# Nanobody design against a bacterial acyl-CoA thioester hydrolase

Target, acyl-CoA thioester hydrolase: MHTLPIQLRFNDIDTMGHVNNAVIMEFFDLGKARFFHECGFDTDMEDFTVMVVHVEVDFRGQIHLYDNVSVETAVERVGNKSLHLFQRVVKADGTLCAECRTVMSGYSRSAGTSAAIPDAVRALLTA

Starting nanobody, numbered sequentially along its chain: QVKLQESGGGLVQPGGSLRLSCASSVPVSSLDEMGWYRQAPGKQRELVAGIDSGGGTLYADSVKGRFTISRDDAKNTVFLQMNSLTTEDTAVYYCNALLDTDEGPSEYWGQGTQVTVSS

This is the structural model for those sequences.
């Protein structure tokens, strides 16, 4: 499980005093981006990248401004053209705040279509 | 549209076995990935086992050595053999198929079949 601490900001809080659900989706995106960066998968500089095509989220608990939260990211499955991720947002005390399953498609920028996940990328994601 | 129908669920004693079946409305050989997910009450649906078009398999750590996924292309069916069941295996089990296209993956789900492990 890759873990990313999140620094909460005043702008993350909605009028109900909790982190907005749309902001929690941003935490999941940051978790993925950091995970890819740390495993060596450069999505910004290569022709091959991955794009989110499906997301399922369960919101399990509220997050307040001074909570200490992290995003956890794991690879669930690497298919031919698909990458399946499981993520959680958790408090430091272990409280589960949200869970997310994401399906990403491999994509070639030059071809403008879905693409098979290269063996080199597969190795980085499963190392 | 791909339609998936699970069968084989039911009530079983701890330590028992069940075999789940997932019948596909299209040839399973035409699908890029198939698999089984499960959802226990109050939990998010989780991957149990997967099989790709080349016969490669994967398993969740919690089921390795106890569950076996297999595929019968002639019957258009994917199976999950579940052995050494515990109460922690109680869930609705869903068949899943994935068809990769030039526009990205398309995902298909069955209706689910209940598995209950209880003495």
């Amino acid at each position: 499980m890759h873990t990313l601490p999140i620094q909460l900001r005043f702008n993350d809080i909605d009028t109900m005093g909790h982190v907005n659900n749309a902001v929690i989706m941003e935490f999941f995106d940051l978790g993925k981006a950091r995970f890819f960066h740390e495993c060596g998968f450069d999505t910004d500089m290569e022709d091959f990248t991955v794009m989110v095509v499906h997301v399922e989220v369960d919101f399990r608990g509220q997050i307040h401004l001074y909570d200490n939260v992290s995003v956890e990211t794991a690879v669930e499955r690497v298919g031919n053209k698909s990458l399946h991720l499981f993520q959680r947002v958790v408090k430091a005390d272990g409280t589960l705040c949200a869970e997310c399953r994401t399906v990403m498609s491999g994509y070639s920028r030059s071809a403008g279509t879905s693409a098979a996940i290269p063996d080199a990328v597969r190795a980085l994601l499963t190392a | 549209q791909v339609k998936l129908q699970e069968s084989g669920g039911g009530l079983v004693q701890p330590g028992g076995s069940l075999r789940l079946s997932c019948a596909s409305s299209v040839p399973v050989s035409s699908l890029d990935e198939m698999g089984w997910y499960r959802q226990a009450p109050g939990k998010q649906r989780e991957l149990v086992a997967g099989i790709d078009s080349g016969g490669g398999t994967l398993y969740a750590d919690s089921v390795k050595g106890r569950f076996t996924i297999s595929r019968d292309d002639a019957k258009n069916t994917v199976f999950l053999q579940m052995n050494s069941l515990t109460t922690e295996d109680t869930a609705v089990y869903y068949c899943n198929a994935l068809l990769d296209t030039d526009e990205g993956p398309s995902e298909y789900w069955g209706q689910g079949t209940q598995v209950t492990v209880s003495s």

All structures and binding outcomes here are computational predictions, and none has been measured.

## CDR1 and CDR3

The first mutant, M34A in CDR1, is expected to hurt. Neither it nor the starting design docks convincingly, so contacts cannot explain the difference.

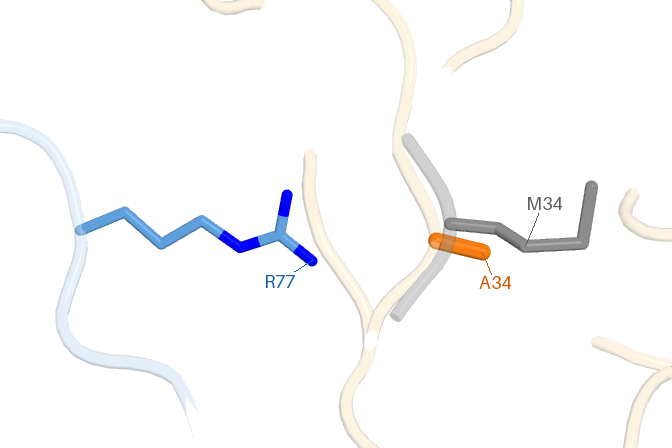
M34A near target Arg77, with the old side chain gray, the new one orange and target residues blue. Here and below, any dashes link polar atoms that lie close in one sampled model; the text follows the consensus of the predictions, so the two can differ.

Combining M34F with D100N and G104A in CDR3 is also expected to hurt. There is still no dependable pose to interpret, and the starting sequence remains the working design.

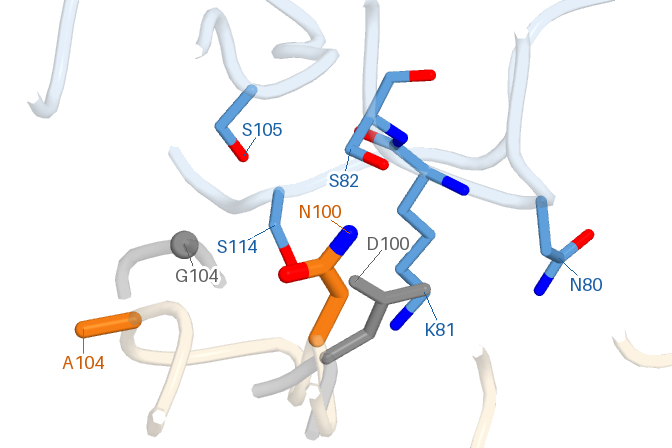
D100N and G104A with target Asn80, Lys81, Ser82, Ser105 and Ser114.

E33D in CDR1 with P105V in CDR3 is expected to help greatly, and this mutant becomes the working design. A defined pose emerges. Asp33 forms a salt bridge with target Arg77 and rests against target Gly79. Val105 packs against target Lys81 and Ser82, and its backbone hydrogen-bonds to target Ser105. The shorter acid may fit better, and replacing proline frees a backbone NH, but neither substitution is tested alone.

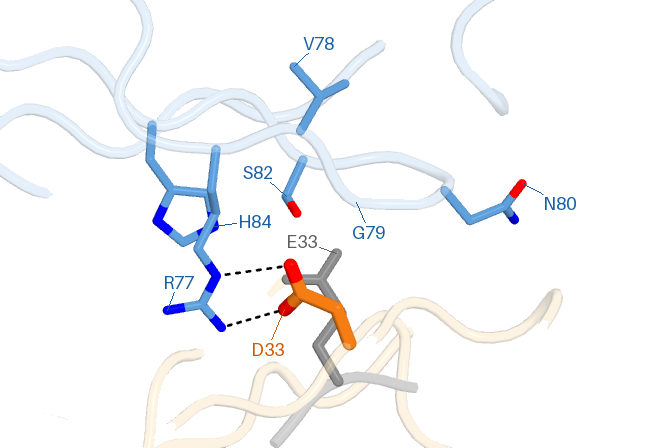
E33D with target Arg77, Gly79, Asn80, Ser82 and His84.

## Around the target's Gly79–Lys81 loop

D32L and M34E in CDR1, with D52Q in CDR2, are expected to hurt badly. The binder loses its defined pose. Asp32 had hydrogen-bonded to the target backbone from Asn80 to Ser82 and to the Ser82 side chain, which leucine cannot do. Met34 and Asp52 had only grazed the target, though their replacements may share the blame.

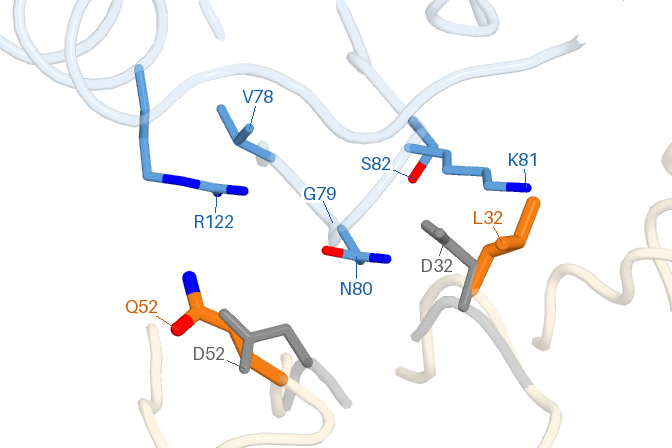
D32L and D52Q overlaid on the working design's pose, with target Val78 through Ser82.

M34A, now made on the working design, is expected to help and is carried forward. Both methionine and alanine only brush target Arg77, but the neighboring Asp33 gains hydrogen bonds to target Ser82 and His84. The smaller side chain may let CDR1 settle, a benefit that evidently depends on context, given its opposite effect in the starting sequence.

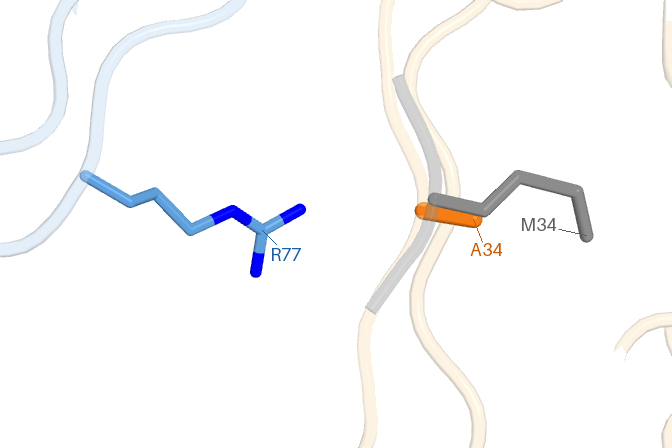
M34A beside target Arg77.

D32T alone is expected to hurt. Thr32 packs against target Asn80 but gives up the aspartate's hydrogen bonds, while Asp33 loses its bonds to target Arg77, Ser82 and His84. New CDR3 hydrogen bonds to target Asn80 and Thr113 apparently do not compensate.

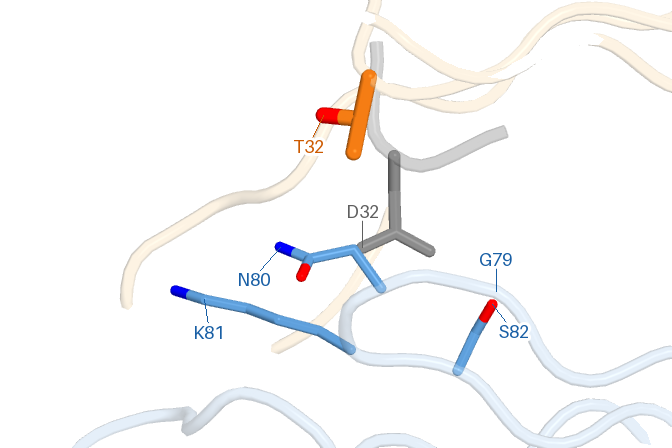
D32T with target Gly79, Asn80, Lys81 and Ser82.

## The strands bearing target Arg77, His84 and Arg101

A large setback is expected from G35W in CDR1 with E107A in CDR3. Where glycine barely reached target Arg77, tryptophan presses against it and against Ser82 and His84. Ala107 packs against target Val53, escaping the like charge of target Glu56 but losing the salt bridge to target Arg101. The pose shifts, and Asp32 trades backbone bonds in the target loop for other contacts. Either the added bulk or the lost charge could be responsible.

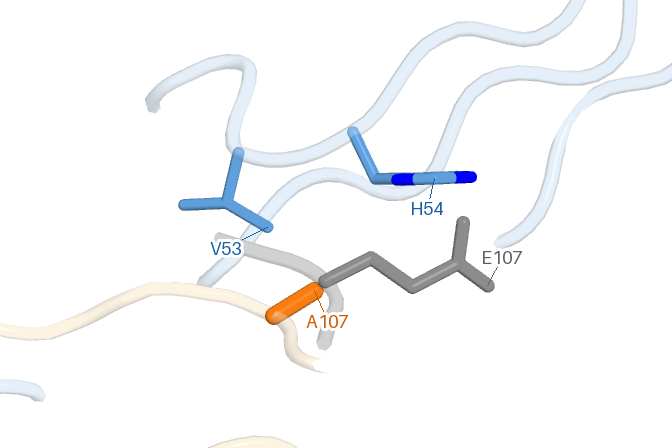
E107A with target Val53 and His54, the earlier binder overlaid on the mutant's pose.

G35Q by itself is expected to hurt. Gln35 hydrogen-bonds to target Arg77, but the binder's Tyr37 and Asn96 lose their own bonds to that arginine, and Asp33 comes away from target Gly79. A side chain here seems to displace existing partners.

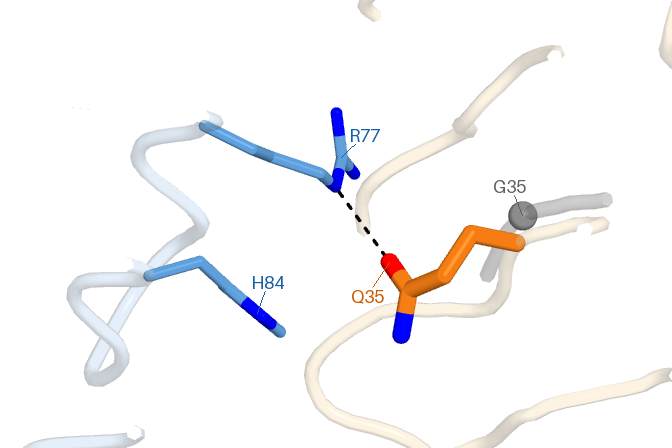
G35Q with target Arg77 and His84.

The mutant carrying A34Q in CDR1 and N96Q and L98S in CDR3 is expected to hurt too. Gln34 remains peripheral, and Gln96 keeps the hydrogen bond to target Arg77. Ser98, however, scarcely reaches target His84, against which leucine had packed. That lost nonpolar cover may outweigh new packing by Tyr37 and Glu107 and the relief of two like-charge contacts.

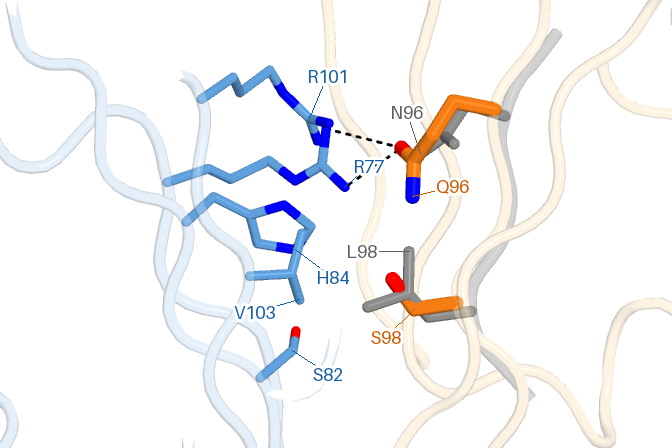
L98S and N96Q with target Arg77, Ser82, His84, Arg101 and Val103.

## Between target Lys81 and Ser114

D32E in CDR1, with E103D and V105Y in CDR3, is expected to hurt severely. No reliable pose remains. Glutamate may overshoot the target loop that Asp32 bonded to, and tyrosine may be too large for valine's place against target Lys81, Ser82 and Ser105. Glu103 had only skimmed target Ser114.

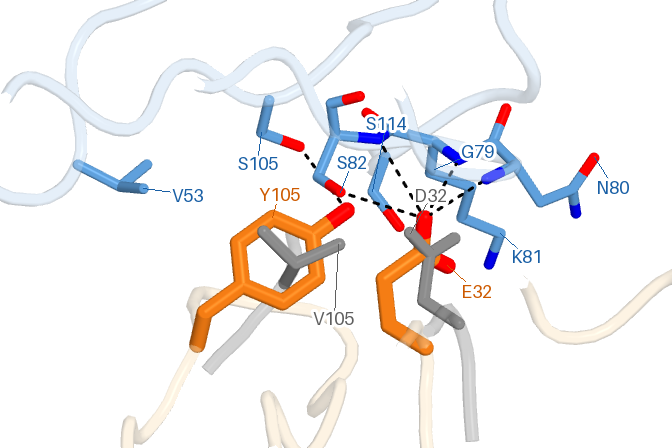
D32E and V105Y with target Val53, Asn80, Lys81, Ser82 and Ser105.

D102G in CDR3 is expected to make little difference and is not kept. Position 102 bonds to target Ser114 through its backbone, which glycine does equally, so the acidic side chain appears dispensable. Nearby, binder Asp100 gains a hydrogen bond to that serine as Thr101 loses one.

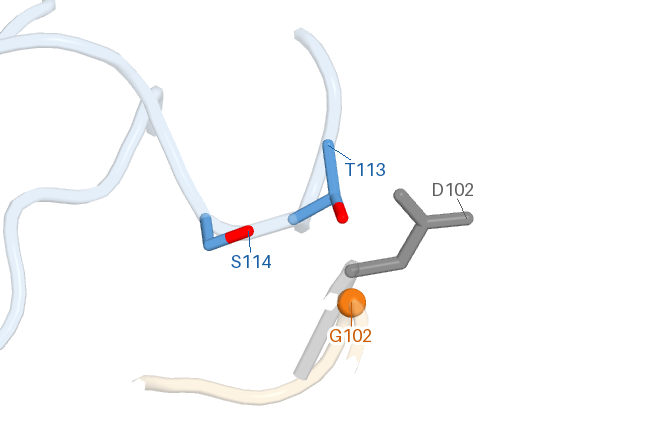
D102G with target Thr113 and Ser114.

Together, G104I and S106T in CDR3 are expected to hurt. Ile104 packs against target Val53, whereas glycine only grazed target Ser105 and Ser114, but binder Val105 loses its packing against target Ser82. Position 106 makes no lasting contact with either side chain. The two β-branched residues may bend the loop unfavorably.

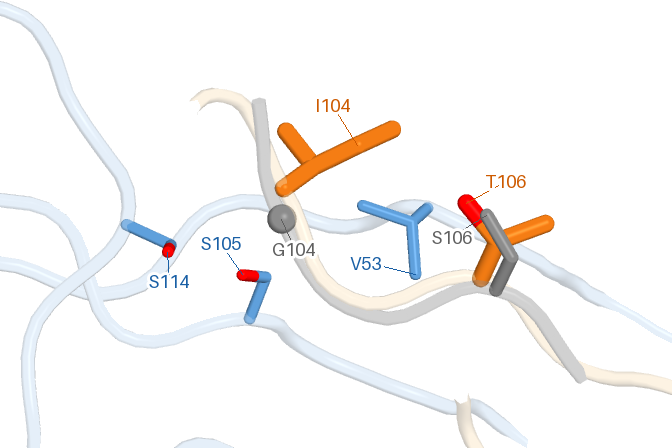
G104I and S106T with target Val53, Ser105 and Ser114.

## CDR1 and its partners along the target loop

D33S in CDR1, with N96S and D100Y in CDR3, is expected to hurt badly. The model no longer places the binder with confidence. The substitutions remove Asp33's salt bridge to target Arg77, Asn96's hydrogen bond to the same residue and Asp100's salt bridge to target Lys81. Losing two acids that face basic residues is a plausible cause.

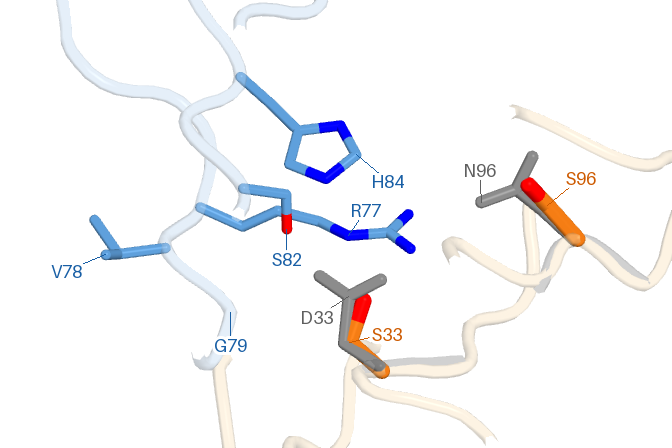
D33S and N96S overlaid on the working design's pose, with target Arg77, Gly79, Ser82 and His84.

D32T in CDR1, combined with D102G and E103Y in CDR3, is expected to help, giving a new working design. Thr32 trades the aspartate's hydrogen bonds for packing against target Lys81. Asp33 gives up its bonds to target Arg77, Ser82 and His84, instead packing against target Asn80 and bonding to its backbone. The Ala34 backbone now bonds to target Arg77, and Gly102 keeps the bonds to target Ser114.

Alone, D32T was unfavorable and D102G neutral, which points to E103Y or to the combination. Tyr103 only brushes target Gly112 and Ser114, so its own contacts do not explain the gain.

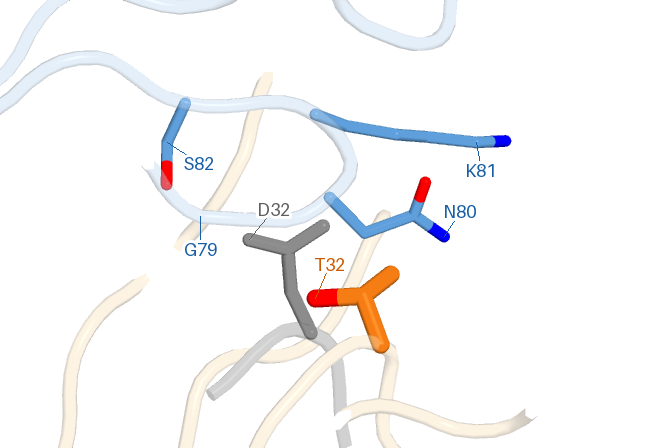
D32T with target Gly79, Asn80, Lys81 and Ser82.

Substantial harm is expected from D33G in CDR1, G50H in CDR2 and G102E in CDR3 together. The pose becomes uncertain. Gly33 has no side chain to engage target Gly79 and Asn80, and histidine adds bulk where Gly50 lay at the edge of target Arg77. Position 102 has already accommodated an acid, making it a less likely cause.

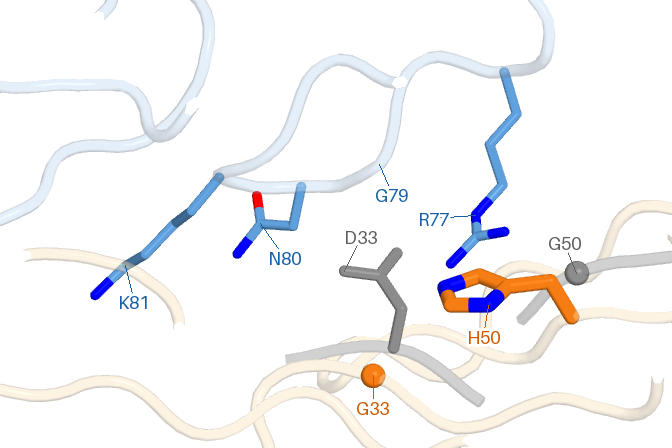
D33G and G50H with target Arg77, Gly79, Asn80 and Lys81.

D33V with G102L is likewise expected to hurt greatly. Again there is no credible pose. Valine cannot replace Asp33's side-chain hydrogen bond to the target Asn80 backbone, and leucine might disturb the CDR3 backbone beside target Ser114.

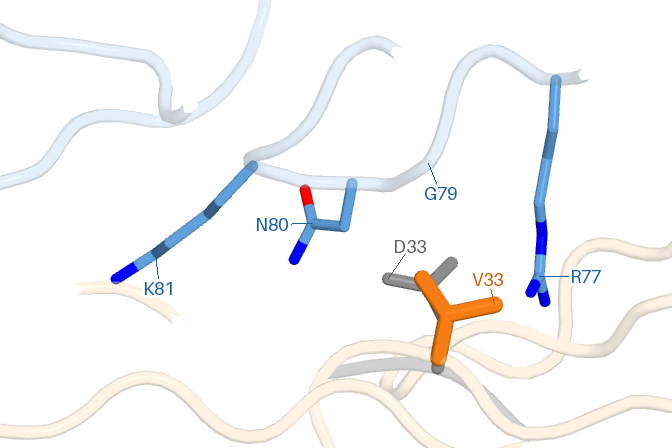
D33V overlaid on the working design's pose, with target Arg77, Gly79, Asn80 and Lys81.

On its own, D33T is expected to hurt severely. This single substitution is enough to lose the pose. Threonine can hydrogen-bond, but it is neutral and branched, and apparently cannot reproduce aspartate's fit against target Gly79 and Asn80.

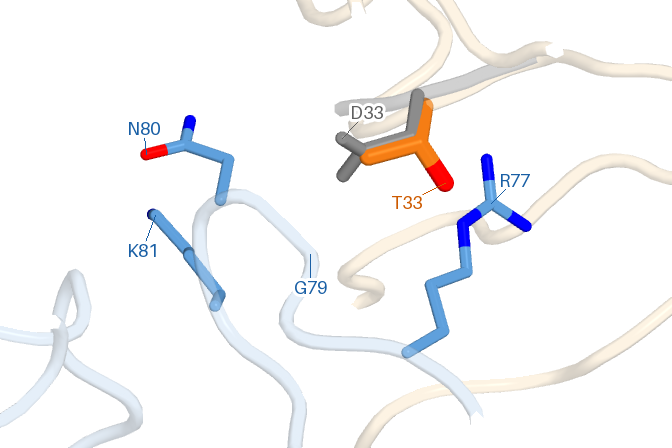
D33T overlaid on the working design's pose, with target Arg77, Gly79, Asn80 and Lys81.

For D33S alone, the expected harm is also large. Unbranched serine yields no settled pose either, so branching cannot be the whole explanation. The target loop seems to need the charge or reach of aspartate's carboxylate.

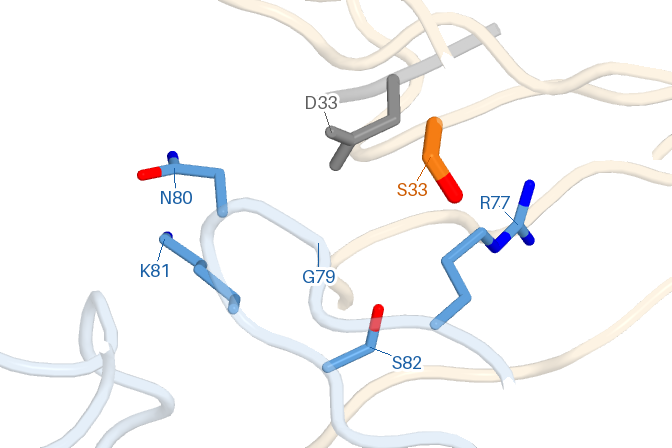
D33S with target Arg77, Gly79, Asn80, Lys81 and Ser82.

## The complete interface

The best design carries D32T, E33D, M34A, D102G, E103Y and P105V. It has a confidently modelled interface and is predicted to bind far better than the starting nanobody.

Final sequence: QVKLQESGGGLVQPGGSLRLSCASSVPVSSLTDAGWYRQAPGKQRELVAGIDSGGGTLYADSVKGRFTISRDDAKNTVFLQMNSLTTEDTAVYYCNALLDTGYGVSEYWGQGTQVTVSS

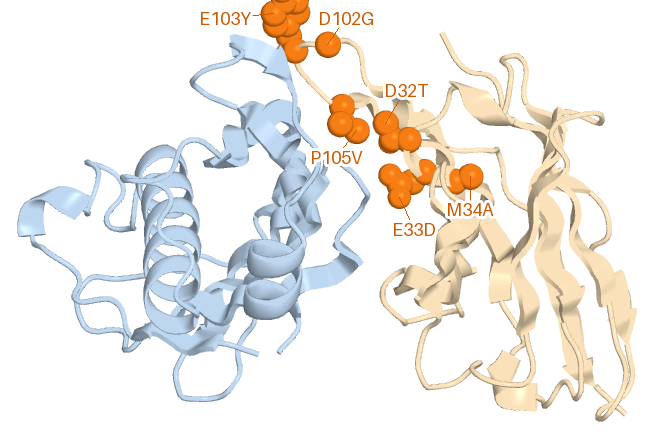
The final complex, with the target pale blue, the binder pale orange and side chains that differ from the start as orange spheres.

The predictions favor a binder that engages the target's Gly79–Lys81 loop and the adjoining strands. The clearest preference is aspartate at binder position 33, where even serine or threonine loses the pose. Around it, small residues are favored, with Ala34 and Gly35 leaving room for Asn96 and the CDR1 backbone to bond to target Arg77. Position 32 depends on context, and threonine is favored only alongside Gly102 and Tyr103.

In CDR3, the modelled interface uses acids against basic target residues, with Asp100 at Lys81 and Glu107 at Arg101. Medium-sized hydrophobic residues supply the packing, with Leu98 on target His84 and Val105 on target Lys81 and Ser82. These preferences are less certain because the positions changed only in combinations. Position 102 holds target Ser114 through its backbone and needs no side chain. From the framework, Tyr37 and Gln44 hydrogen-bond to target Glu76 and Glu99, while Leu47 and Trp109 pack against target Arg77 and Arg101.

The predictions argue against neutral residues at 33, added bulk at 35 and, more tentatively, larger side chains at 104 and 105. They also disfavor new contacts that displace existing ones.